Nanobody design against a bacterial cytotoxin

The target is a bacterial cytotoxin, possibly a single domain of it: MSILRLKMSDETADLIRSLHPDIKRKIKAALQTVLSDPLSGKALKDELEGLQSFKVGKFRVIYKTTKDKGVIEVVTIGPRKTIYEETFRLLKRGKL

The starting binder is a nanobody, numbered sequentially along its chain: EVQLVESGGGLVQAGGSLRLSCVASGIDIDLFQMAWYRQPPGNERDWVATIFLTSTEYADSVKGRFTVSRDNAKNTLYLQMNSLEPEDTATYYCWDFNRKIWGQGTLVTVSS

Structure prediction before any mutation:
Amino acid sequence: MSILRLKMSDETADLIRSLHPDIKRKIKAALQTVLSDPLSGKALKDELEGLQSFKVGKFRVIYKTTKDKGVIEVVTIGPRKTIYEETFRLLKRGKL
Amino acid sequence: EVQLVESGGGLVQAGGSLRLSCVASGIDIDLFQMAWYRQPPGNERDWVATIFLTSTEYADSVKGRFTVSRDNAKNTLYLQMNSLEPEDTATYYCWDFNRKIWGQGTLVTVSS
Repeated sequence: MSILRLKMSDETADLIRSLHPDIKRKIKAALQTVLSDPLSGKALKDELEGLQSFKVGKFRVIYKTTKDKGVIEVVTIGPRKTIYEETFRLLKRGKL
Repeated sequence: EVQLVESGGGLVQAGGSLRLSCVASGIDIDLFQMAWYRQPPGNERDWVATIFLTSTEYADSVKGRFTVSRDNAKNTLYLQMNSLEPEDTATYYCWDFNRKIWGQGTLVTVSS
């Protein structure tokens, strides 16, 4: 079995570094869980189909698993209140 | 420019220990998945160990003898190798999964 790779942008890494220590610690733990068990997040539906959401208190980690390549891509991280709208904007920017 | 530079390799007798270092520059490695690989003479690169945050995994052949760790303040990845065997002879490489970058390698030779 191939080693799963967790991919994230420098912008996402910088965002994590800027979080308050309490939530930063929990986000780091969530990333470890996602890497070890990519199916643990909730599958998103409709226009966000193919993405998964891992709950961390009031925050969400949005990620995508490309199983045939063994890659988990962290798409965005943020508060539940805004994360799905932000994720949708990122999809529209990609011009699918 | 992102670089990974390995050091600490050398000649050691079987049963001995070495500690390898991989100093990263151009990025902070604190949040990124990193690994050690090794290439025995005339063979392919084999996975040795992976670290992500506080999580570690090891190849069966080195489990219990090798320990991967990281010092984020020094932006450095380590591989502590104990109870070395002649079969551990290889060039050891540091690997960044996110950027797909190798270091230049450091040679470890274990004599019987």

All structures and effects described here come from a structural model and are predictions, unverified by measurement.

Step 1. L31A, in the binder's CDR1, is predicted to be severely damaging. The leucine rests against target A13, I16, R17 and K28, all on helices, and with alanine the model finds no reliable binding arrangement. A methyl group is probably too short to fill this largely nonpolar site. The starting design remains the current lead.

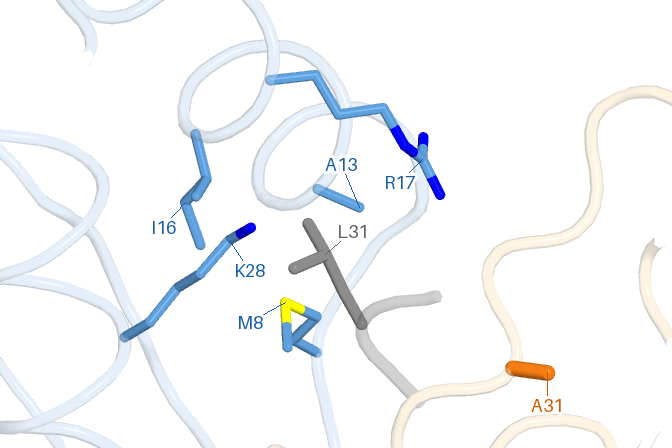
L31A overlaid on the earlier pose near target A13, I16, R17 and K28, with the old side chain gray, the new one orange and target residues blue. These views use one predicted model apiece and draw its polar contacts as dashes; the discussion ignores those that don't recur across predictions.

Step 2. With F52I in CDR2, predicted binding is far weaker. The phenylalanine lies against the target's L6, L31, Q32 and L35, a leucine-rich patch between a strand and a helix. Isoleucine leaves the complex without a dependable pose, suggesting that hydrophobicity alone cannot replace the ring's size and shape. The mutation is dropped.

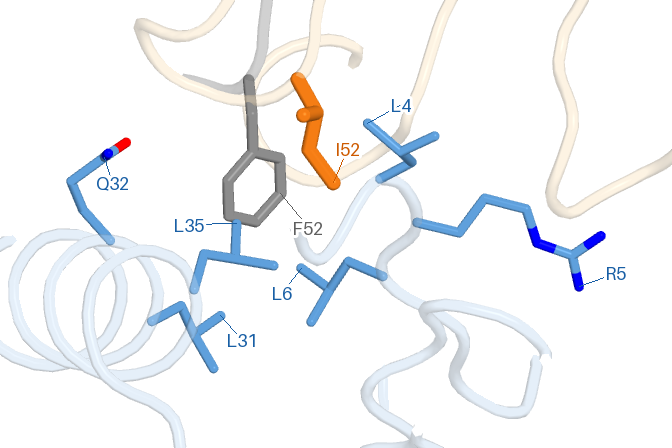
F52I beside target L6, L31, Q32 and L35.

Step 3. R99H in CDR3 is predicted to be advantageous. The arginine's salt bridge with target D10 becomes a hydrogen bond from histidine, and binder N98 gains a hydrogen bond to the backbone of target L6. Binder S55 loses its bond to target Q32, binder F97 leaves target I3, and binder K100 no longer sits near the like charge of target R5. The shorter, mostly neutral side chain may let CDR3 settle better against this positively charged strand. The variant becomes the current lead.

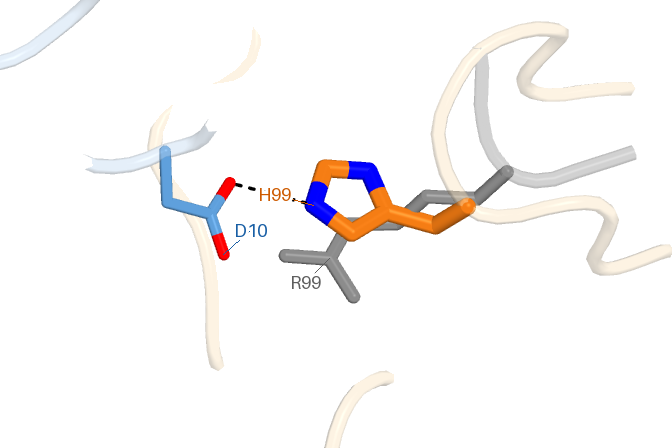
R99H with target D10.

Step 4. E57N in CDR2 is predicted to be tolerated, with no clear change. Neither side chain makes lasting contact with the target, which may be why removing the charge matters little. Binder N98 loses its bond to the target L6 backbone at no evident cost. The current lead is kept.

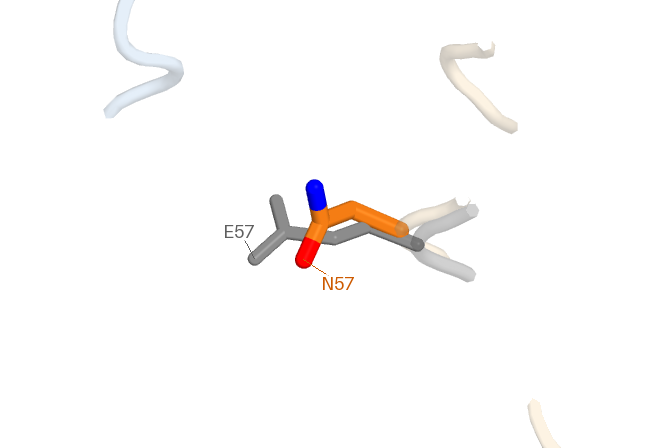
E57N, with no target residue near enough to be drawn.

Step 5. D30N/F32M/T50K comes out far behind in the prediction. In the current lead, binder D30 forms a salt bridge with target R17, F32 covers target M8 and A13, and T50 only grazes target I3. The variant cannot be placed with confidence. The lost charge, the lost ring or the long lysine could each be responsible, and none is retained.

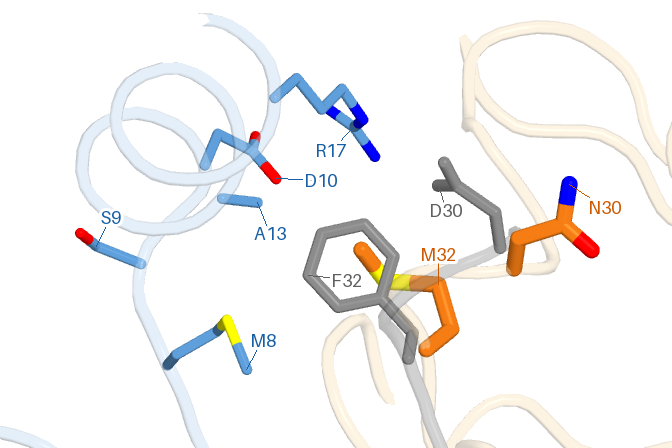
F32M and D30N overlaid on the earlier pose near target M8, D10, A13 and R17.

Step 6. K100D in CDR3 leaves predicted affinity about the same. The lysine sits near the like charge of target K7, whereas the aspartate finds no stable partner. Binder Q33 comes to rest on target R5, and binder N98 loses its bond to the target L6 backbone. The repulsion seems to cost little, and the current lead keeps K100.

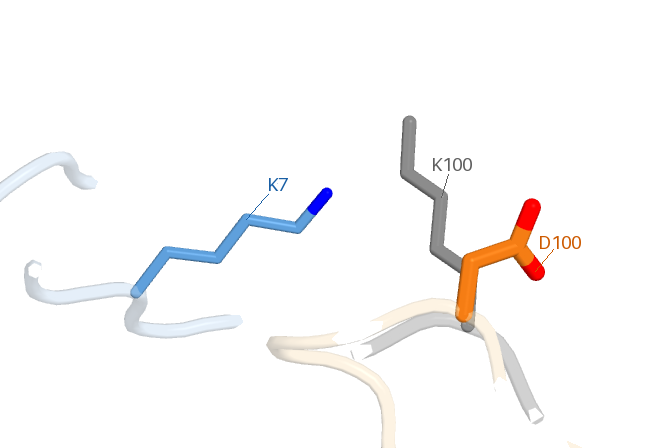
K100D with target K7.

Step 7. L31M/Q33R/T50G is predicted to impair binding greatly. It alters the binder leucine seated on the target's helices, the glutamine that hydrogen-bonds to the backbone of target L4 and L6, and the threonine at the edge of target I3. No convincing pose results. An arginine near target R5 could be repelled, but the effects cannot be separated, and the set is discarded.

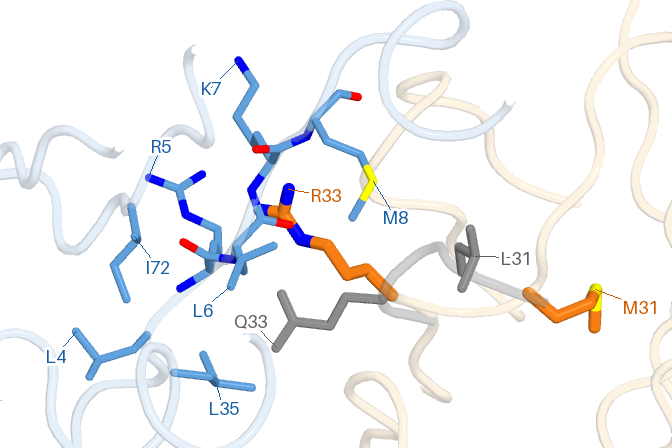
L31M and Q33R overlaid on the earlier pose near target L4, R5, L6, M8 and L35.

Step 8. F97V in CDR3 makes predicted affinity much lower. The phenylalanine lies against target R5, and with valine the model no longer settles on a binding mode. An aromatic face suits both the aliphatic stem and the charged head of an arginine, and valine probably cannot reach as far. F97 stays.

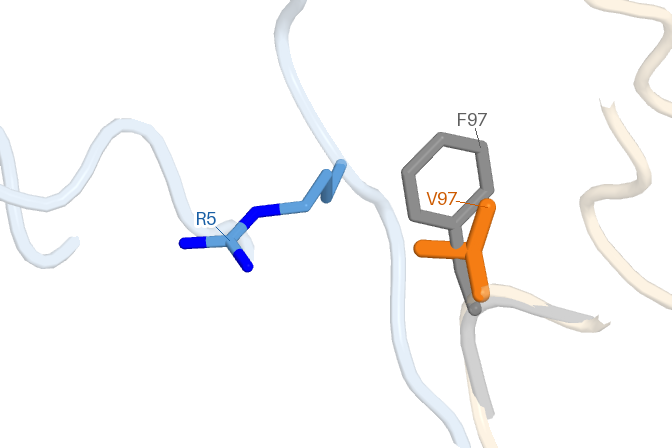
F97V overlaid on the earlier pose near target R5.

Step 9. D28L/F32Y/E57N is predicted to improve binding. Binder L28 keeps the backbone hydrogen bond to target R17 and adds packing against that residue. Y32 still covers target M8 and A13, and its hydroxyl can now hydrogen-bond to target D10. N57 has no lasting contact, and binder N98 loses its bond to the target L6 backbone. Since E57N alone was neutral, the gain probably comes from one or both CDR1 mutations. All three enter the current lead.

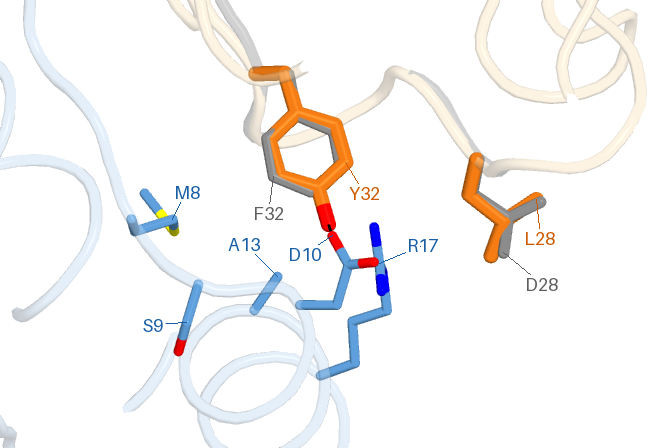
F32Y and D28L with target M8, D10, A13 and R17.

Step 10. For N98G in CDR3, predicted binding is much weaker. The asparagine leans on target K7 and hydrogen-bonds to the backbone of target M8, where the strand runs into a loop. The glycine variant has no trustworthy pose, perhaps because it both removes these contacts and loosens CDR3. It is not carried forward.

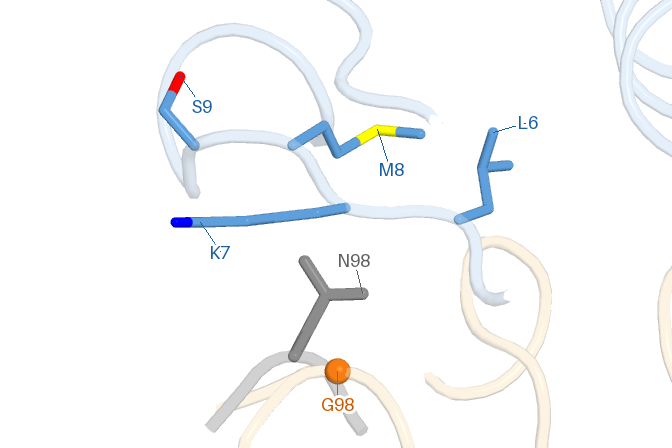
N98G with target L6, K7, M8 and S9.

Step 11. T50R/F52Y/S55F, all in CDR2, is predicted to be highly damaging. Binder T50 and S55 only brush target I3 and Q32 respectively, while F52 is nestled among target L6, M8, L31, Q32 and L35. The model cannot dock the variant reliably. Enlarging all three side chains may crowd the interface, though no single one can be blamed. The current lead stands.

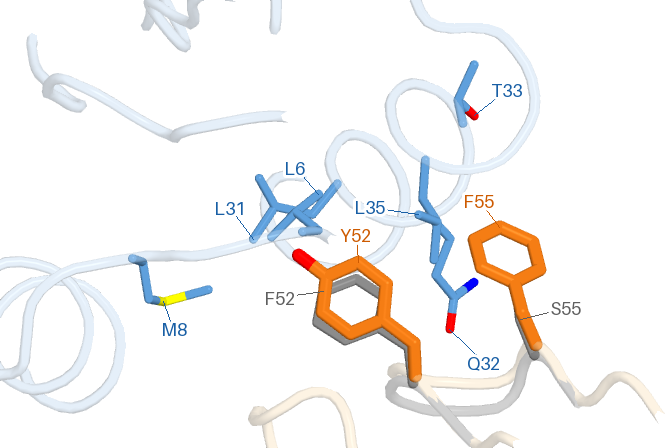
F52Y and S55F overlaid on the earlier pose near target L6, M8, L31, Q32 and L35.

Step 12. Q33T in CDR1 comes out ahead in the prediction. Threonine gives up the glutamine's hydrogen bond to the target L4 backbone, but keeps the one to L6 and the packing on R5. Binder N57 now reaches target I3, and binder F97 extends onto target K7 and V71. The shorter side chain plausibly lets the nanobody sit closer to the strand. This variant is the new current lead.

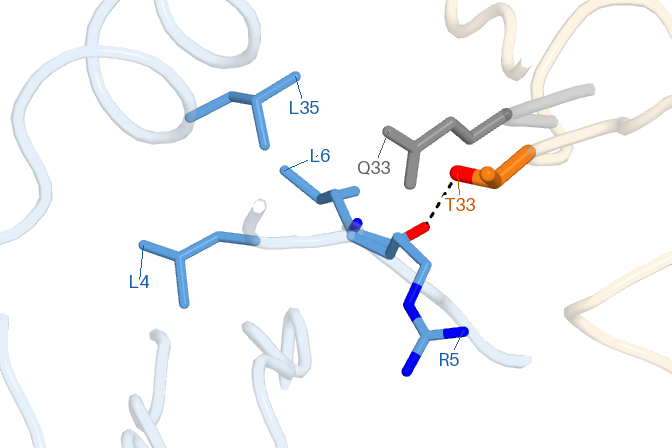
Q33T with target L4, R5, L6 and L35.

Step 13. With N98K, predicted affinity is far lower. The lysine touches target S9 and forms a salt bridge with D10, but abandons the asparagine's contact with target K7 and its bond to the M8 backbone. Binder Y32 also loses target M8, and binder F97 loses target K7 and V71. As with glycine, the asparagine's close fit appears to be what is missing, and a salt bridge does not make up for it. N98 is kept.

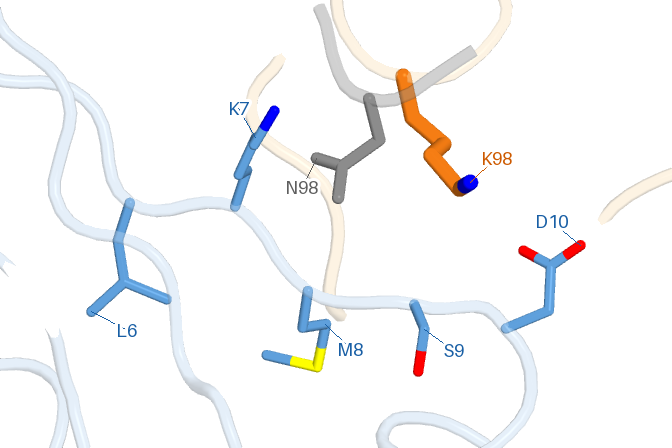
N98K with target K7, M8, S9 and D10.

Step 14. T33Q/N57E/H99R, which restores three starting residues, is predicted to impair binding substantially. Binder Q33 regains its bond to the target L4 backbone but leaves R5, E57 loses target I3, and R99 recovers the salt bridge with target D10. Binder F52 slips off target M8, and binder F97 off target K7 and V71. This agrees with steps 3 and 12, where shorter residues at 99 and 33 did better, although the shares cannot be assigned here. The reversions are dropped.

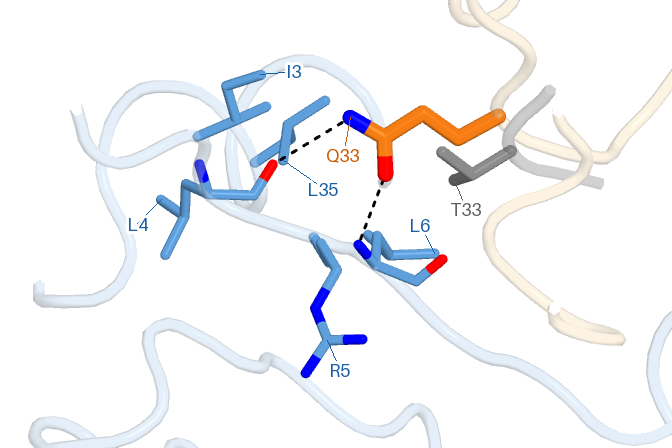
T33Q with target I3, L4, R5, L6 and L35.

Step 15. L31E in the binder comes out far behind in the prediction. The leucine fits among target M8, A13, I16 and K28. With glutamate, the nanobody adopts a different pose, in which the new side chain lies against target K81 and forms a salt bridge with it. Burying a charge in the original site is probably too costly, and together with step 1 this points to a need for nonpolar bulk. The current lead is unchanged.

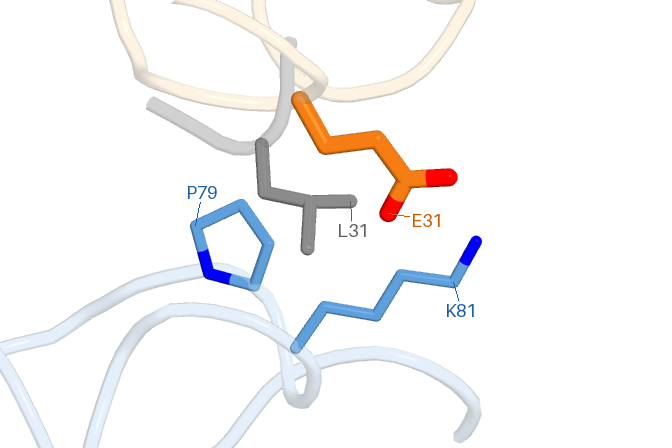
L31E near target P79 and K81, with the old binder overlaid on the new pose.

Step 16. N57E on its own is predicted to be tolerated, with binding essentially level. The asparagine's contact with target I3 disappears and glutamate makes none in its place. That contact seems dispensable, which suggests that the loss in step 14 arose mainly at binder positions 33 and 99. The current lead retains N57.

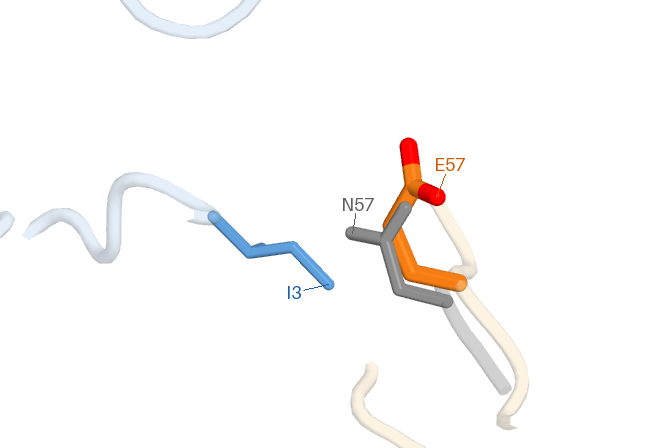
N57E with target I3.

Step 17. For L28M/F97W/N98P, predicted binding is weaker. Binder M28 reproduces the leucine's contacts with target R17, and W97 covers target R5, K7 and V71 as phenylalanine does. P98 hardly reaches target K7 and has no donor for the bond to the M8 backbone, and binder Y32 loses target M8. The proline is the likeliest cause, though it is not tested alone. The set is not adopted.

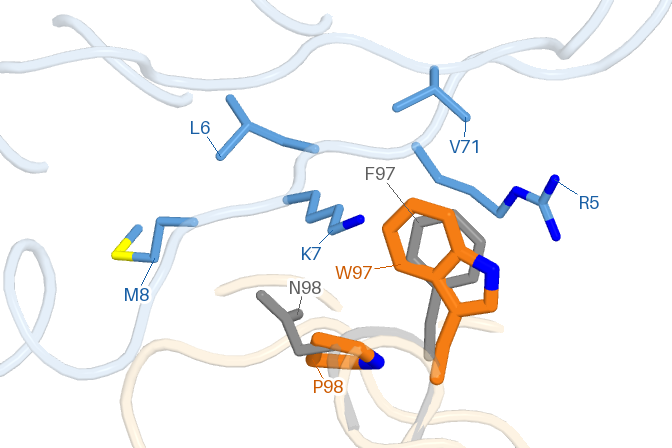
F97W and N98P with target R5, K7, M8 and V71.

Step 18. Y32R/T33H/F97E is predicted to be strongly damaging. Binder R32 trades packing on target M8 and A13 for a bond to the M8 backbone and a salt bridge with D10, and lands near the like charge of target R17. H33 keeps the threonine's contacts and adds target L35. E97 forms a salt bridge with target R5 and still touches K7, but loses V71. Binder F52 leaves target M8, and binder K100 approaches the positive target K7. The new charge pairs apparently cannot offset the lost aromatic packing and added repulsion, and the variant is set aside.

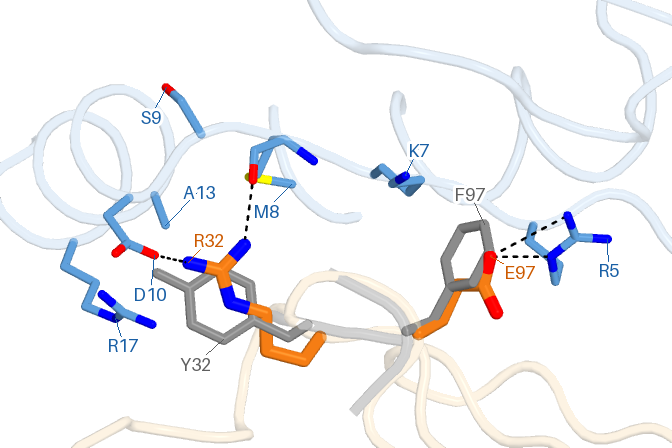
Y32R and F97E with target R5, K7, M8, D10, A13 and R17.

Step 19. F52Y alone makes predicted affinity much lower. The tyrosine hydrogen-bonds to the backbone of target I3 and touches L4, keeping L6 and L35 but losing the target's M8 and L31. Binder N57 also loses target I3. The hydroxyl seems to draw the ring out of its hydrophobic seat, so this site appears to need both a ring, as step 2 suggests, and a nonpolar tip. F52 is kept.

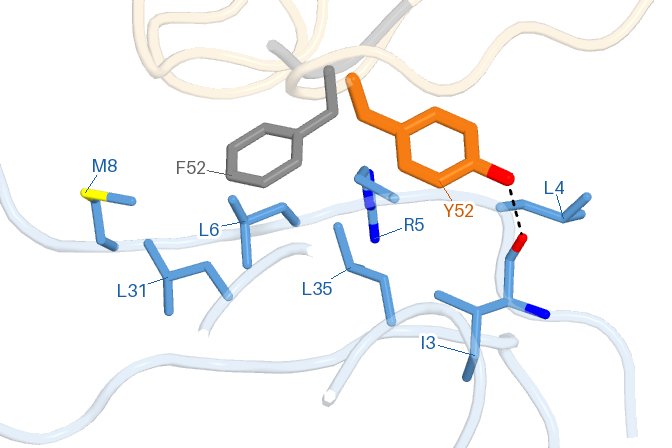
F52Y with target I3, L4, L6, M8, L31 and L35.

The best design overall is the lead from step 12. It carries D28L/F32Y/Q33T/E57N/R99H, has a confidently modelled interface, and is predicted to bind far more strongly than the starting nanobody.

Its sequence is: EVQLVESGGGLVQAGGSLRLSCVASGILIDLYTMAWYRQPPGNERDWVATIFLTSTNYADSVKGRFTVSRDNAKNTLYLQMNSLEPEDTATYYCWDFNHKIWGQGTLVTVSS

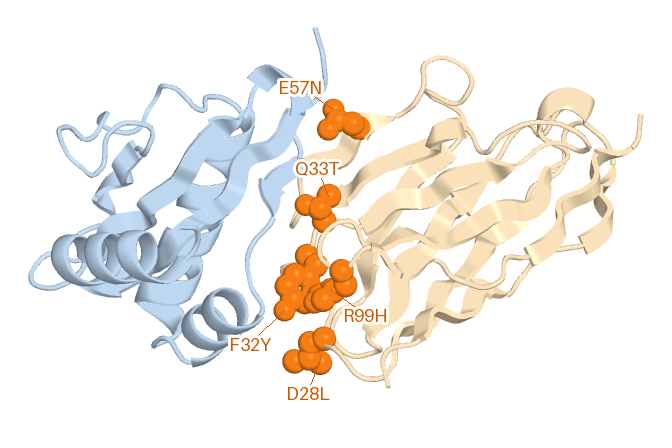
The whole final complex, with the target pale blue, the binder pale orange and side chains that differ from the start as orange spheres.

The predictions favor a binder that covers the target's hydrophobic surface with closely fitting nonpolar side chains. Binder position 31 suits leucine, against target M8, A13, I16 and K28, and position 52 suits phenylalanine, against target L6, M8, L31 and L35. Binder position 97 favors an aromatic ring across target R5, K7 and V71. Around this core, compact polar residues do best: binder T33 and N98 bond to the backbone of target L6 and M8, and binder H99 to target D10.

The favored design also places binder Y32 on target M8, A13 and D10, binder L28 and D30 at target R17, binder L53 and T54 at target Q32, and framework W47 on target I3, although their individual contributions are not isolated. Binder positions 57 and 100 tolerate the changes of charge tried. The predictions argue against shrinking binder residues 31, 52 or 97, putting a charge at 31 or a hydroxyl at 52, replacing N98, or giving up close packing and backbone hydrogen bonds for the sake of a salt bridge.